Client: Which surface of the target does this binder cover? The target is a CUB domain-containing protein from Neoptera, possibly just one domain of it, and the design is a 71-residue minibinder.

Target: MCDYQFLSSENAPSFGKFYSPRYPSTYPKNIRCSYRFRARYKERIRILFEEIALQKGDLSCLNRADLIRVYDGRSSSDPTIRVLCNEGNELEIFSTGPELYIEFVANSNTPGQGFKGKFQFESIKEKNTELQRSGRPQLSLSTETEPNVSETSKFN

Starting binder: QNNLVRFENPEIRLLYDILFAVEDFIEENDDKLYKEAKKKTGIDEDEFDDAVQAFLDEAQKDIQELAKLLQ

Predicted starting complex, target first:
């Protein structure tokens, strides 16, 4: 279907972008997409959903057919970090380990524009305190506007 | 994007899964592994982390090269 695997490696940028299908055009009905992220040794994954524009409205995510689910690990069997629906922007999510899984399900009759996001693989060097100096400032910090974030998704 | 990977060959996917399992094992046990390496060789922590990173990066690069040959 629409399944993506993003792998951190020495030979690739430590950052990138990901999108719902056809973004910024309206996403298709009755579709399921997966976005899997795998970091290198002593790395974690930062996700920034720059814009989320699913089915419009204010119902709780328990009552929505178009959902984004974010899991801390490789599959839906791992802990849920977030369930997202409706609208939002500038939503930041971090994995605790080297894997993160995002599932997008679109089952409504009124699809929206979708979503766009950024990801970054970030070093986590816990054995000394140099982590604050060696962080990844350029992708995760430099280009984001400070939006008026409205968190309309139900947190599990 | 260069970080986007397609696992079209199931054997290459298996090699990546094995690599990821090795990475997980090392990370779960890194304190023990470092202490043993330091005891035996005198390596410091930065040298140990660099050696582990180099090993894992080279293994991933080898899988990438094999995947290109099997396209």
């Amino acid at each position: 279907m629409c399944d993506y695997q993003f792998l951190s490696s020495e030979n690739a940028p430590s950052f990138g972008k990901f999108y719902s299908p056809r973004y910024p055009s309206t996403y298709p009905k009755n579709i399921r997409c997966s976005y899997r992220f795998r970091a290198r040794y002593k790395e974690r994954i930062r996700i920034l959903f720059e814009e989320i524009a699913l089915q419009k409205g204010d119902l709780s995510c328990l009552n929505r057919a178009d959902l984004i689910r974010v899991y801390d690990g490789r599959s839906s069997s791992d802990p849920t970090i977030r369930v997202l629906c409706n609208e939002g922007n500038e939503l930041e999510i971090f994995s605790t380990g080297p894997e993160l899984y995002i599932e997008f399900v679109a089952n409504s009759n009124t699809p929206g524009q979708g979503f766009k996001g950024k990801f970054q693989f970030e070093s986590i060097k816990e054995k000394n305190t140099e982590l604050q100096r060696s962080g990844r400032p350029q992708l995760s910090l430099s280009t984001e506007t400070e939006p008026n974030v409205s968190e309309t998704s139900k947190f599990n | 994007q260069n970080n986007l990977v397609r696992f079209e060959n199931p054997e290459i996917r298996l090699l990546y899964d094995i690599l990821f399992a090795v990475e997980d094992f090392i990370e779960e046990n890194d304190d023990k592994l470092y202490k043993e390496a330091k005891k035996k060789t005198g390596i410091d922590e930065d040298e140990f982390d660099d050696a582990v990173q180099a090993f894992l990066d080279e293994a991933q690069k080898d899988i990438q090269e094999l995947a290109k040959l099997l396209q």

Consultant: It covers a strand bearing target Gln5 and Leu7, the loop that follows, and a patch running from target Arg38 through Tyr41 to Lys42. The binder's N-terminal loop pairs with the strand through backbone hydrogen bonds, while its two helices meet the patch with hydrophobic and acidic side chains. All structures and binding effects here are computed, not measured. Each variant is compared with the parent, the best design so far.

Client: What does V5H/F7Y/E23M/E27D do?

Consultant: Predicted binding is much weaker. In the parent, binder Val5 and Phe7 lie along the target strand, binder Glu23 forms a salt bridge with target Arg38, and binder Glu27 rests against target Tyr41. The variant has no reliable placement on the target, and no single mutation can be blamed.

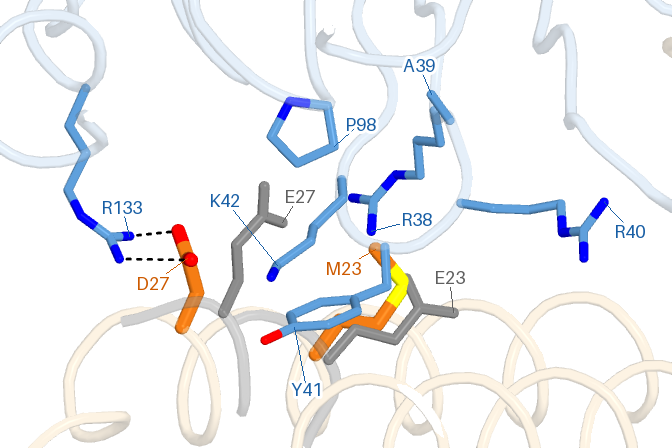
Binder mutations E23M and E27D near target Arg38, Tyr41 and Lys42, with old side chains gray, new ones orange and target residues blue. Here and below, any dashes link polar atoms that lie close in one sampled model; the discussion ignores those that don't recur across predictions.

Client: And F20W, in the first helix?

Consultant: The modelled interaction gets far weaker. Binder Phe20 sits against target Leu7 and Arg38, and with tryptophan no dependable complex emerges. That leaves no contacts to show whether the larger ring is itself the obstacle.

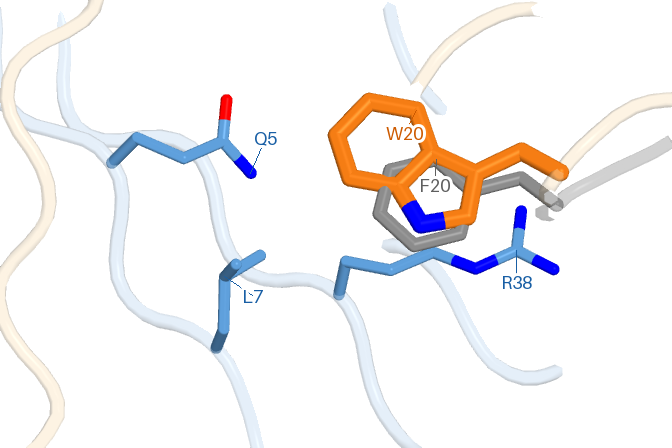
Binder F20W beside target Gln5, Leu7 and Arg38.

Client: How about V52W, in the second helix?

Consultant: It makes predicted binding much weaker. Binder Val52 touches target Tyr41, whereas the variant cannot be placed with confidence. A bulky indole may not fit where the small valine meets that ring.

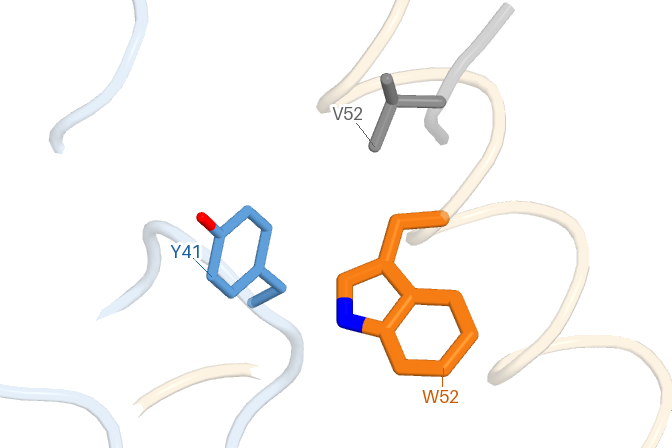
Binder V52W next to target Tyr41.

Client: What happens with Q1S/N3K/D57N/Q60V?

Consultant: The modelled interaction is far weaker, with no trustworthy arrangement of the chains. In the parent, binder Gln1, Asn3 and Gln60 all hydrogen-bond to the target's backbone, and binder Asp57 pairs with target Arg40. Disturbing these polar anchors is a plausible cause, though their shares cannot be separated.

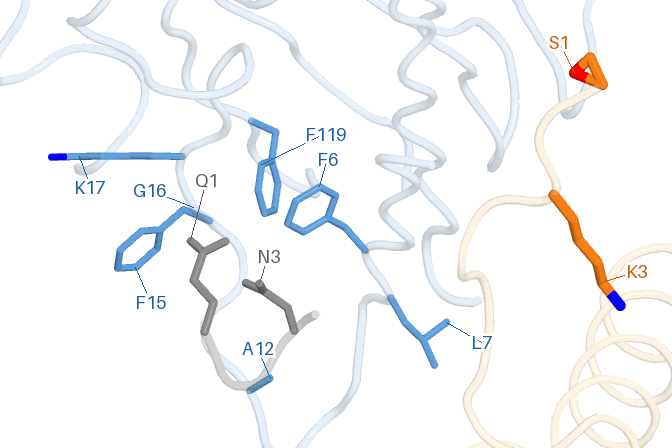
Binder N3K and Q1S, overlaid on the parent's pose, near target Leu7, Phe15, Lys17 and Phe119.

Client: What of F7W, in the N-terminal loop?

Consultant: Predicted binding is weaker. Binder Trp7 lies against target Gln5 just as phenylalanine does, but binder Asn3 loses its hydrogen bond to the backbone of target Phe15, and binder Asp49 its salt bridge with target Lys42. The bigger ring may shift how the binder sits.

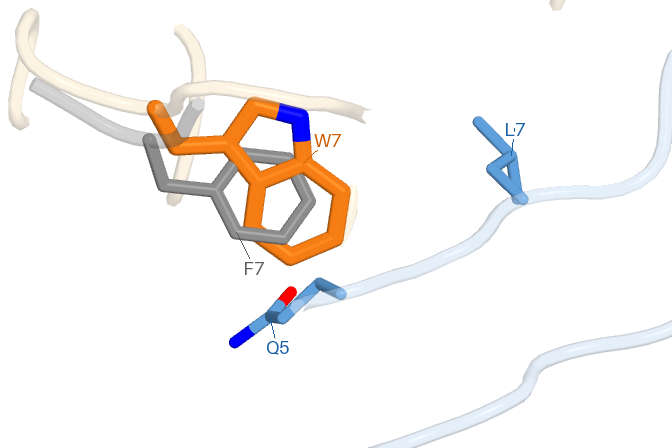
Binder F7W with target Gln5 and Leu7.

Client: And K61Q, in the second helix?

Consultant: The modelled interaction becomes much weaker, and the binder's position is uncertain. Binder Lys61 only grazes target Asn11 in the parent, so its contacts do not explain so large an effect.

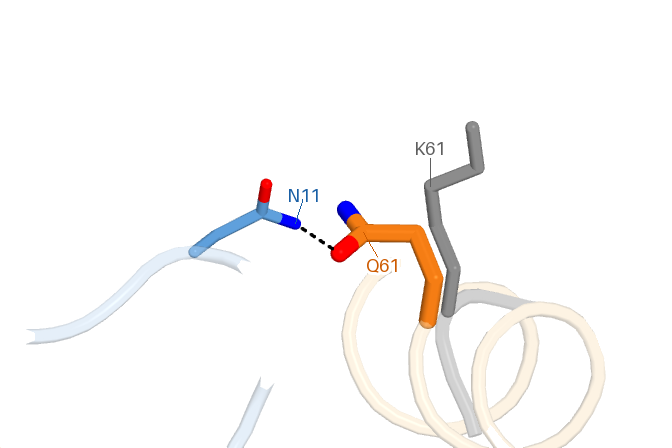
Binder K61Q near target Asn11.

Client: What does N2P do at the N-terminus?

Consultant: Predicted binding is stronger. Binder Asn2 rests on target Ala12, while Pro2 meets target Pro13 instead. Proline offers a nonpolar ring and restricts the backbone, which may steady the loop just ahead of its pairing with the target strand. N2P is carried forward in the new parent.

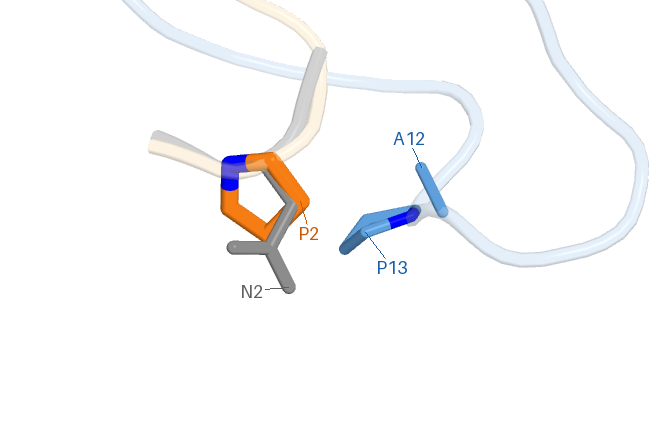
Binder N2P beside target Ala12 and Pro13.

Client: How does L4F/F20Q/E23A/F48I compare?

Consultant: Its predicted binding is far weaker, and no convincing complex forms. The parent sets binder Leu4 against target Tyr4 and Phe6, and binder Phe20 and Glu23 against target Arg38; binder Phe48 only brushes target Tyr41. Removing both a ring and a polar partner from that arginine could be costly, but the mutations are not isolated.

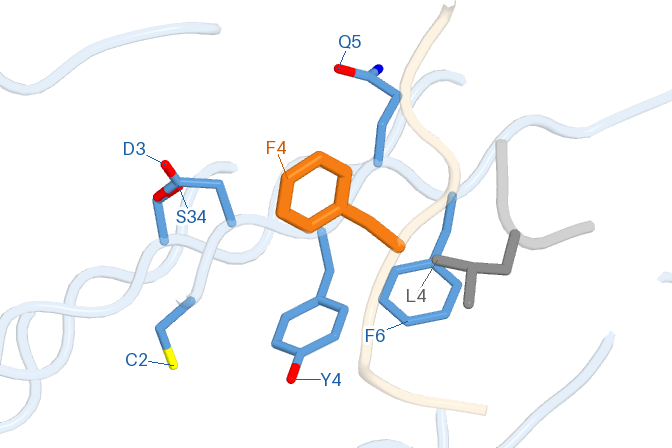
Binder L4F, overlaid on the parent's pose, near target Tyr4, Gln5 and Phe6.

Client: What about E27Y, in the first helix?

Consultant: The modelled interaction gets much weaker. In this parent, binder Glu27 lies against target Tyr41 and hydrogen-bonds to the backbone of target Lys42. Tyrosine gives up both for contact with target Pro98, apparently a poor exchange.

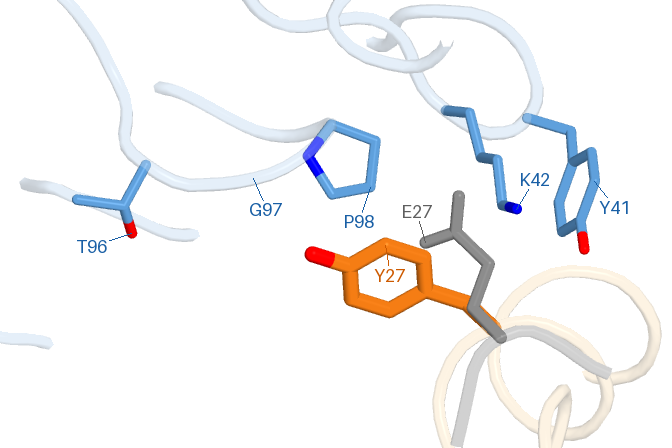
Binder E27Y among target Tyr41, Lys42 and Pro98.

Client: And P2N/L4I/Q60L/L69A?

Consultant: Far weaker binding is predicted, with no well-defined complex. The variant undoes the proline, reshapes binder Leu4 beside the target's aromatic rings, and removes the amide of binder Gln60, which bonds to the backbone of target Ser8. Binder Leu69 has no lasting target contact. Any of these mutations could contribute.

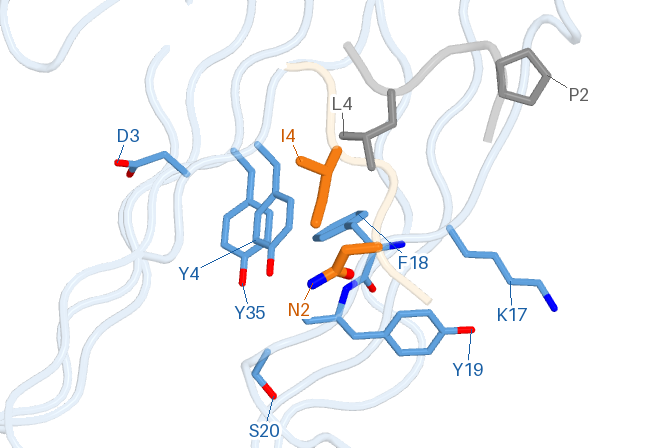
Binder P2N and L4I, overlaid on the parent's pose, near target Tyr4, Lys17 and Tyr19.

Client: What comes of Q64Y, in the second helix?

Consultant: Predicted binding is much weaker. Binder Gln64 hydrogen-bonds to target Asn11, whereas tyrosine finds no consistent partner, and binder Gln60 also loses its packing against target Ser9. A flexible amide seems to suit this polar loop better than a large ring.

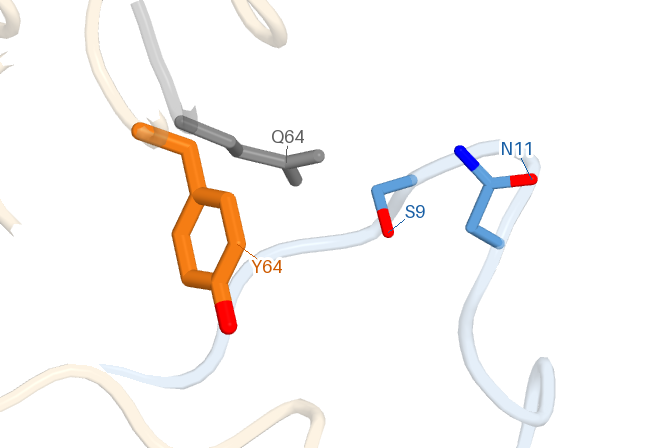
Binder Q64Y with target Ser9 and Asn11.

Client: How does L4K fare in the N-terminal loop?

Consultant: The modelled interaction gets weaker. Binder Lys4 still lies against target Tyr4 and Phe6, as leucine does, so the contacts offer no clear reason.

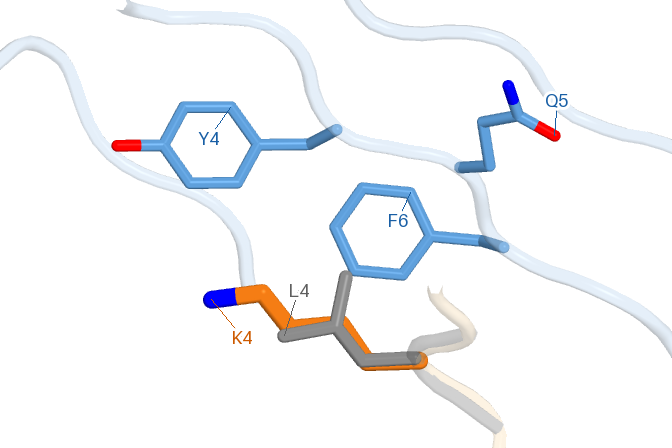
Binder L4K beside target Tyr4, Gln5 and Phe6.

Client: And L69A by itself?

Consultant: That gives weaker predicted binding. Neither leucine nor alanine keeps contact with the target from this end of the second helix. An effect on the binder's own packing is possible, but only a guess.

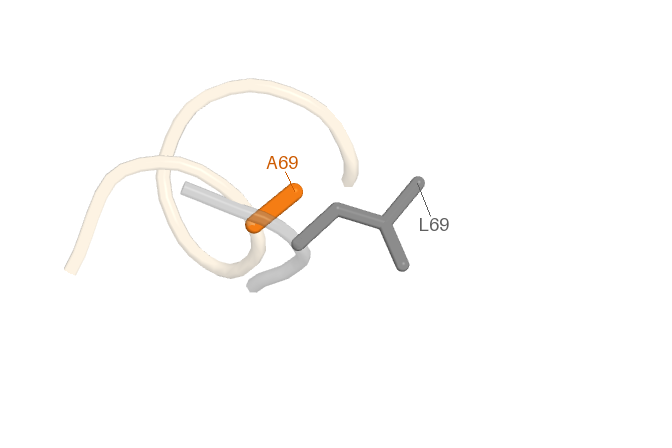
Binder L69A, with no target residue close enough to draw.

Client: What does L4V/V5S/E23W/Q60A do?

Consultant: It leaves the modelled interaction far weaker, without a credible docking position. Binder Leu4, Val5 and Gln60 all shrink where they meet the target strand and the loop after it, and tryptophan replaces the acid paired with target Arg38. Lost packing and lost polar bonds may both matter.

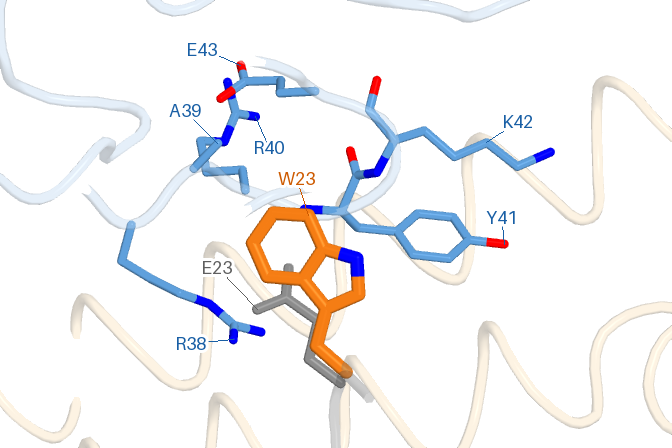
Binder E23W, overlaid on the parent's pose, near target Arg38, Arg40 and Tyr41.

Client: What about E27F?

Consultant: Binding is predicted to be much weaker. Binder Phe27 touches target Tyr41 and Lys42, but its ring cannot make glutamate's hydrogen bond to the backbone of that lysine. Tyrosine loses the same bond, which suggests that packing alone is not enough here.

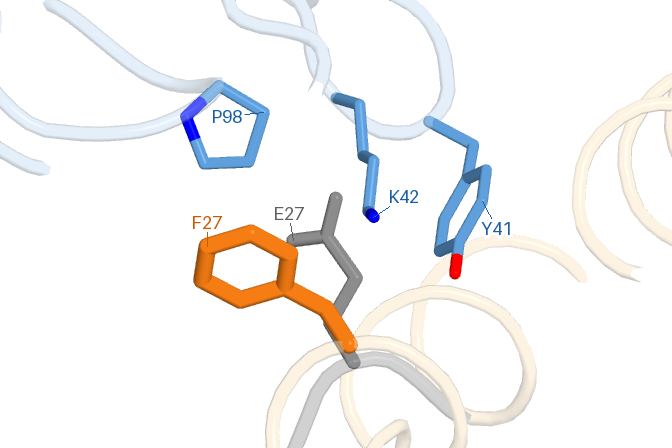
Binder E27F among target Tyr41, Lys42 and Pro98.

Client: And E23Q, in the first helix?

Consultant: The modelled interaction gets stronger. Binder Gln23 trades the salt bridge with target Arg38 for a hydrogen bond, also bonds to the backbone of target Ala39 and Arg40, and nestles against target Arg40 and Tyr41. Binder Asp49 gains contact with target Tyr41 too. Unlike a carboxylate, an amide can donate hydrogen bonds as well as accept them, which probably suits this stretch of backbone. E23Q joins N2P in the parent.

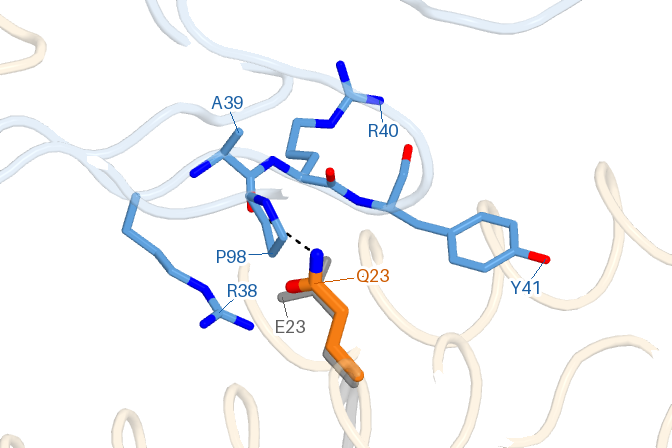
Binder E23Q with target Arg38, Ala39, Arg40 and Tyr41.

Client: How does E27M/A59G/Q60L/D62Y turn out?

Consultant: Predicted binding is far weaker. Binder Met27 touches target Tyr41 and Pro98 but lacks the bond to the backbone of target Lys42, and binder Leu60 merely skims the loop where glutamine bonds. Binder positions 59 and 62 have no stable target contact before or after.

The interface also rearranges. Binder Asp17 pairs with target Arg38, binder Gln53 meets target Arg40, and binder Gln23 bonds to the backbone of target Tyr41. However, binder Phe20 and Gln23 lose their hydrogen bonds to target Arg38, and the glutamine also lets go of the backbone of target Arg40. The gains apparently fall short of the losses.

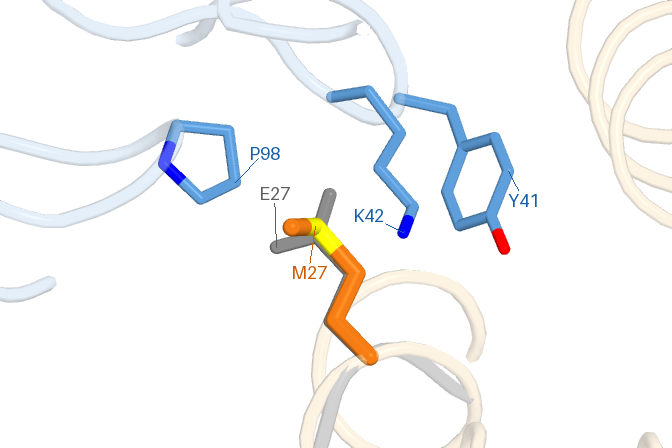
Binder E27M, with the parent overlaid on the variant's pose, near target Tyr41, Lys42 and Pro98.

Client: What of V5I, in the N-terminal loop?

Consultant: Predicted binding is essentially unchanged. Isoleucine keeps the backbone pairing with target Gln5 and the contact with target Leu7, as might be expected of a similar branched side chain. Binder Asp30 loses a hydrogen bond to target Tyr41 at no evident cost. The parent keeps valine.

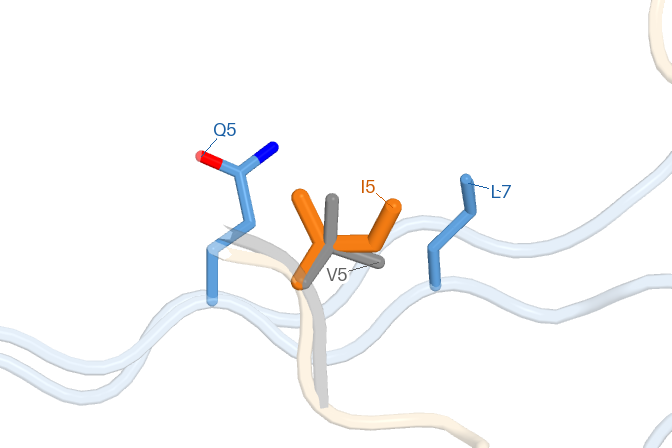
Binder V5I beside target Gln5 and Leu7.

Client: And L4E/F20W/D30H/K38E?

Consultant: The modelled interaction is stronger, and this variant becomes the parent. Binder Glu4 keeps contact with target Phe6 but not Tyr4. Binder Trp20, like phenylalanine, lies against target Leu7 and Arg38 and bonds to the arginine through its backbone. Binder His30 rests on target Lys42, replacing aspartate's salt bridge there and its hydrogen bond to target Tyr41. Binder position 38 makes no steady contact either way. Elsewhere, binder Asp57 gains packing against target Arg40, while binder Gln60 loses it against target Ser9.

These contacts do not single out a cause. F20W alone is strongly unfavorable in the starting design, so its effect seems to depend on the surrounding sequence.

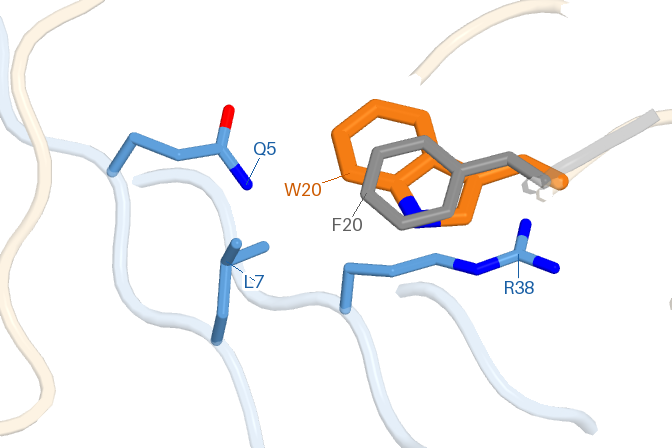
Binder F20W with target Gln5, Leu7 and Arg38.

Client: Which design is best overall?

Consultant: The one carrying N2P/L4E/F20W/E23Q/D30H/K38E. Its predicted binding is far stronger than the starting design's, and its interface is modelled with confidence.

Final binder: QPNEVRFENPEIRLLYDILWAVQDFIEENHDKLYKEAEKKTGIDEDEFDDAVQAFLDEAQKDIQELAKLLQ

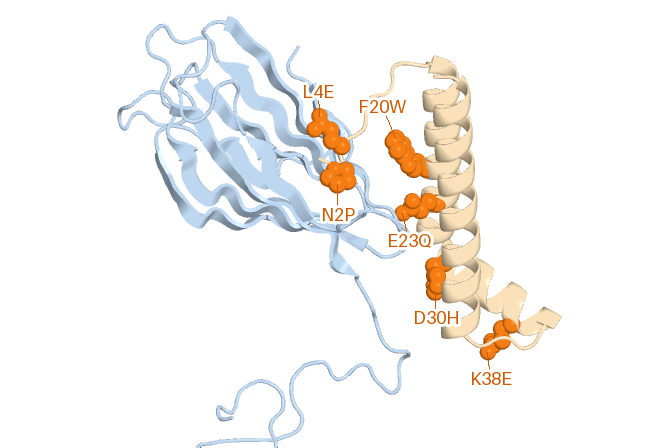
The whole final complex, with the target pale blue, the binder pale orange and side chains that differ from the start as orange spheres.

Client: So what does this target want from a binder?

Consultant: The predictions favor an N-terminal loop that pairs with the target strand through binder Asn3 and Val5, with proline at position 2, valine or isoleucine at 5, and phenylalanine over tryptophan at 7.

On the helices, they favor polar side chains that reach the target's backbone: binder Gln23 most clearly, Glu27, and probably Gln60, which changes only in combinations. An aromatic residue at binder position 20 covers target Leu7 and Arg38, while binder Ile26, Val52 and Leu56 give target Tyr41 an aliphatic surface. Binder Asp24, Asp49 and Asp57 supply acidic partners for the target's arginines and lysine.

The predictions argue against aromatic rings at binder positions 27, 52 and 64, and against lysine at 4. They also favor keeping binder Lys61 and Leu69, although their starting contacts give little sign that they matter.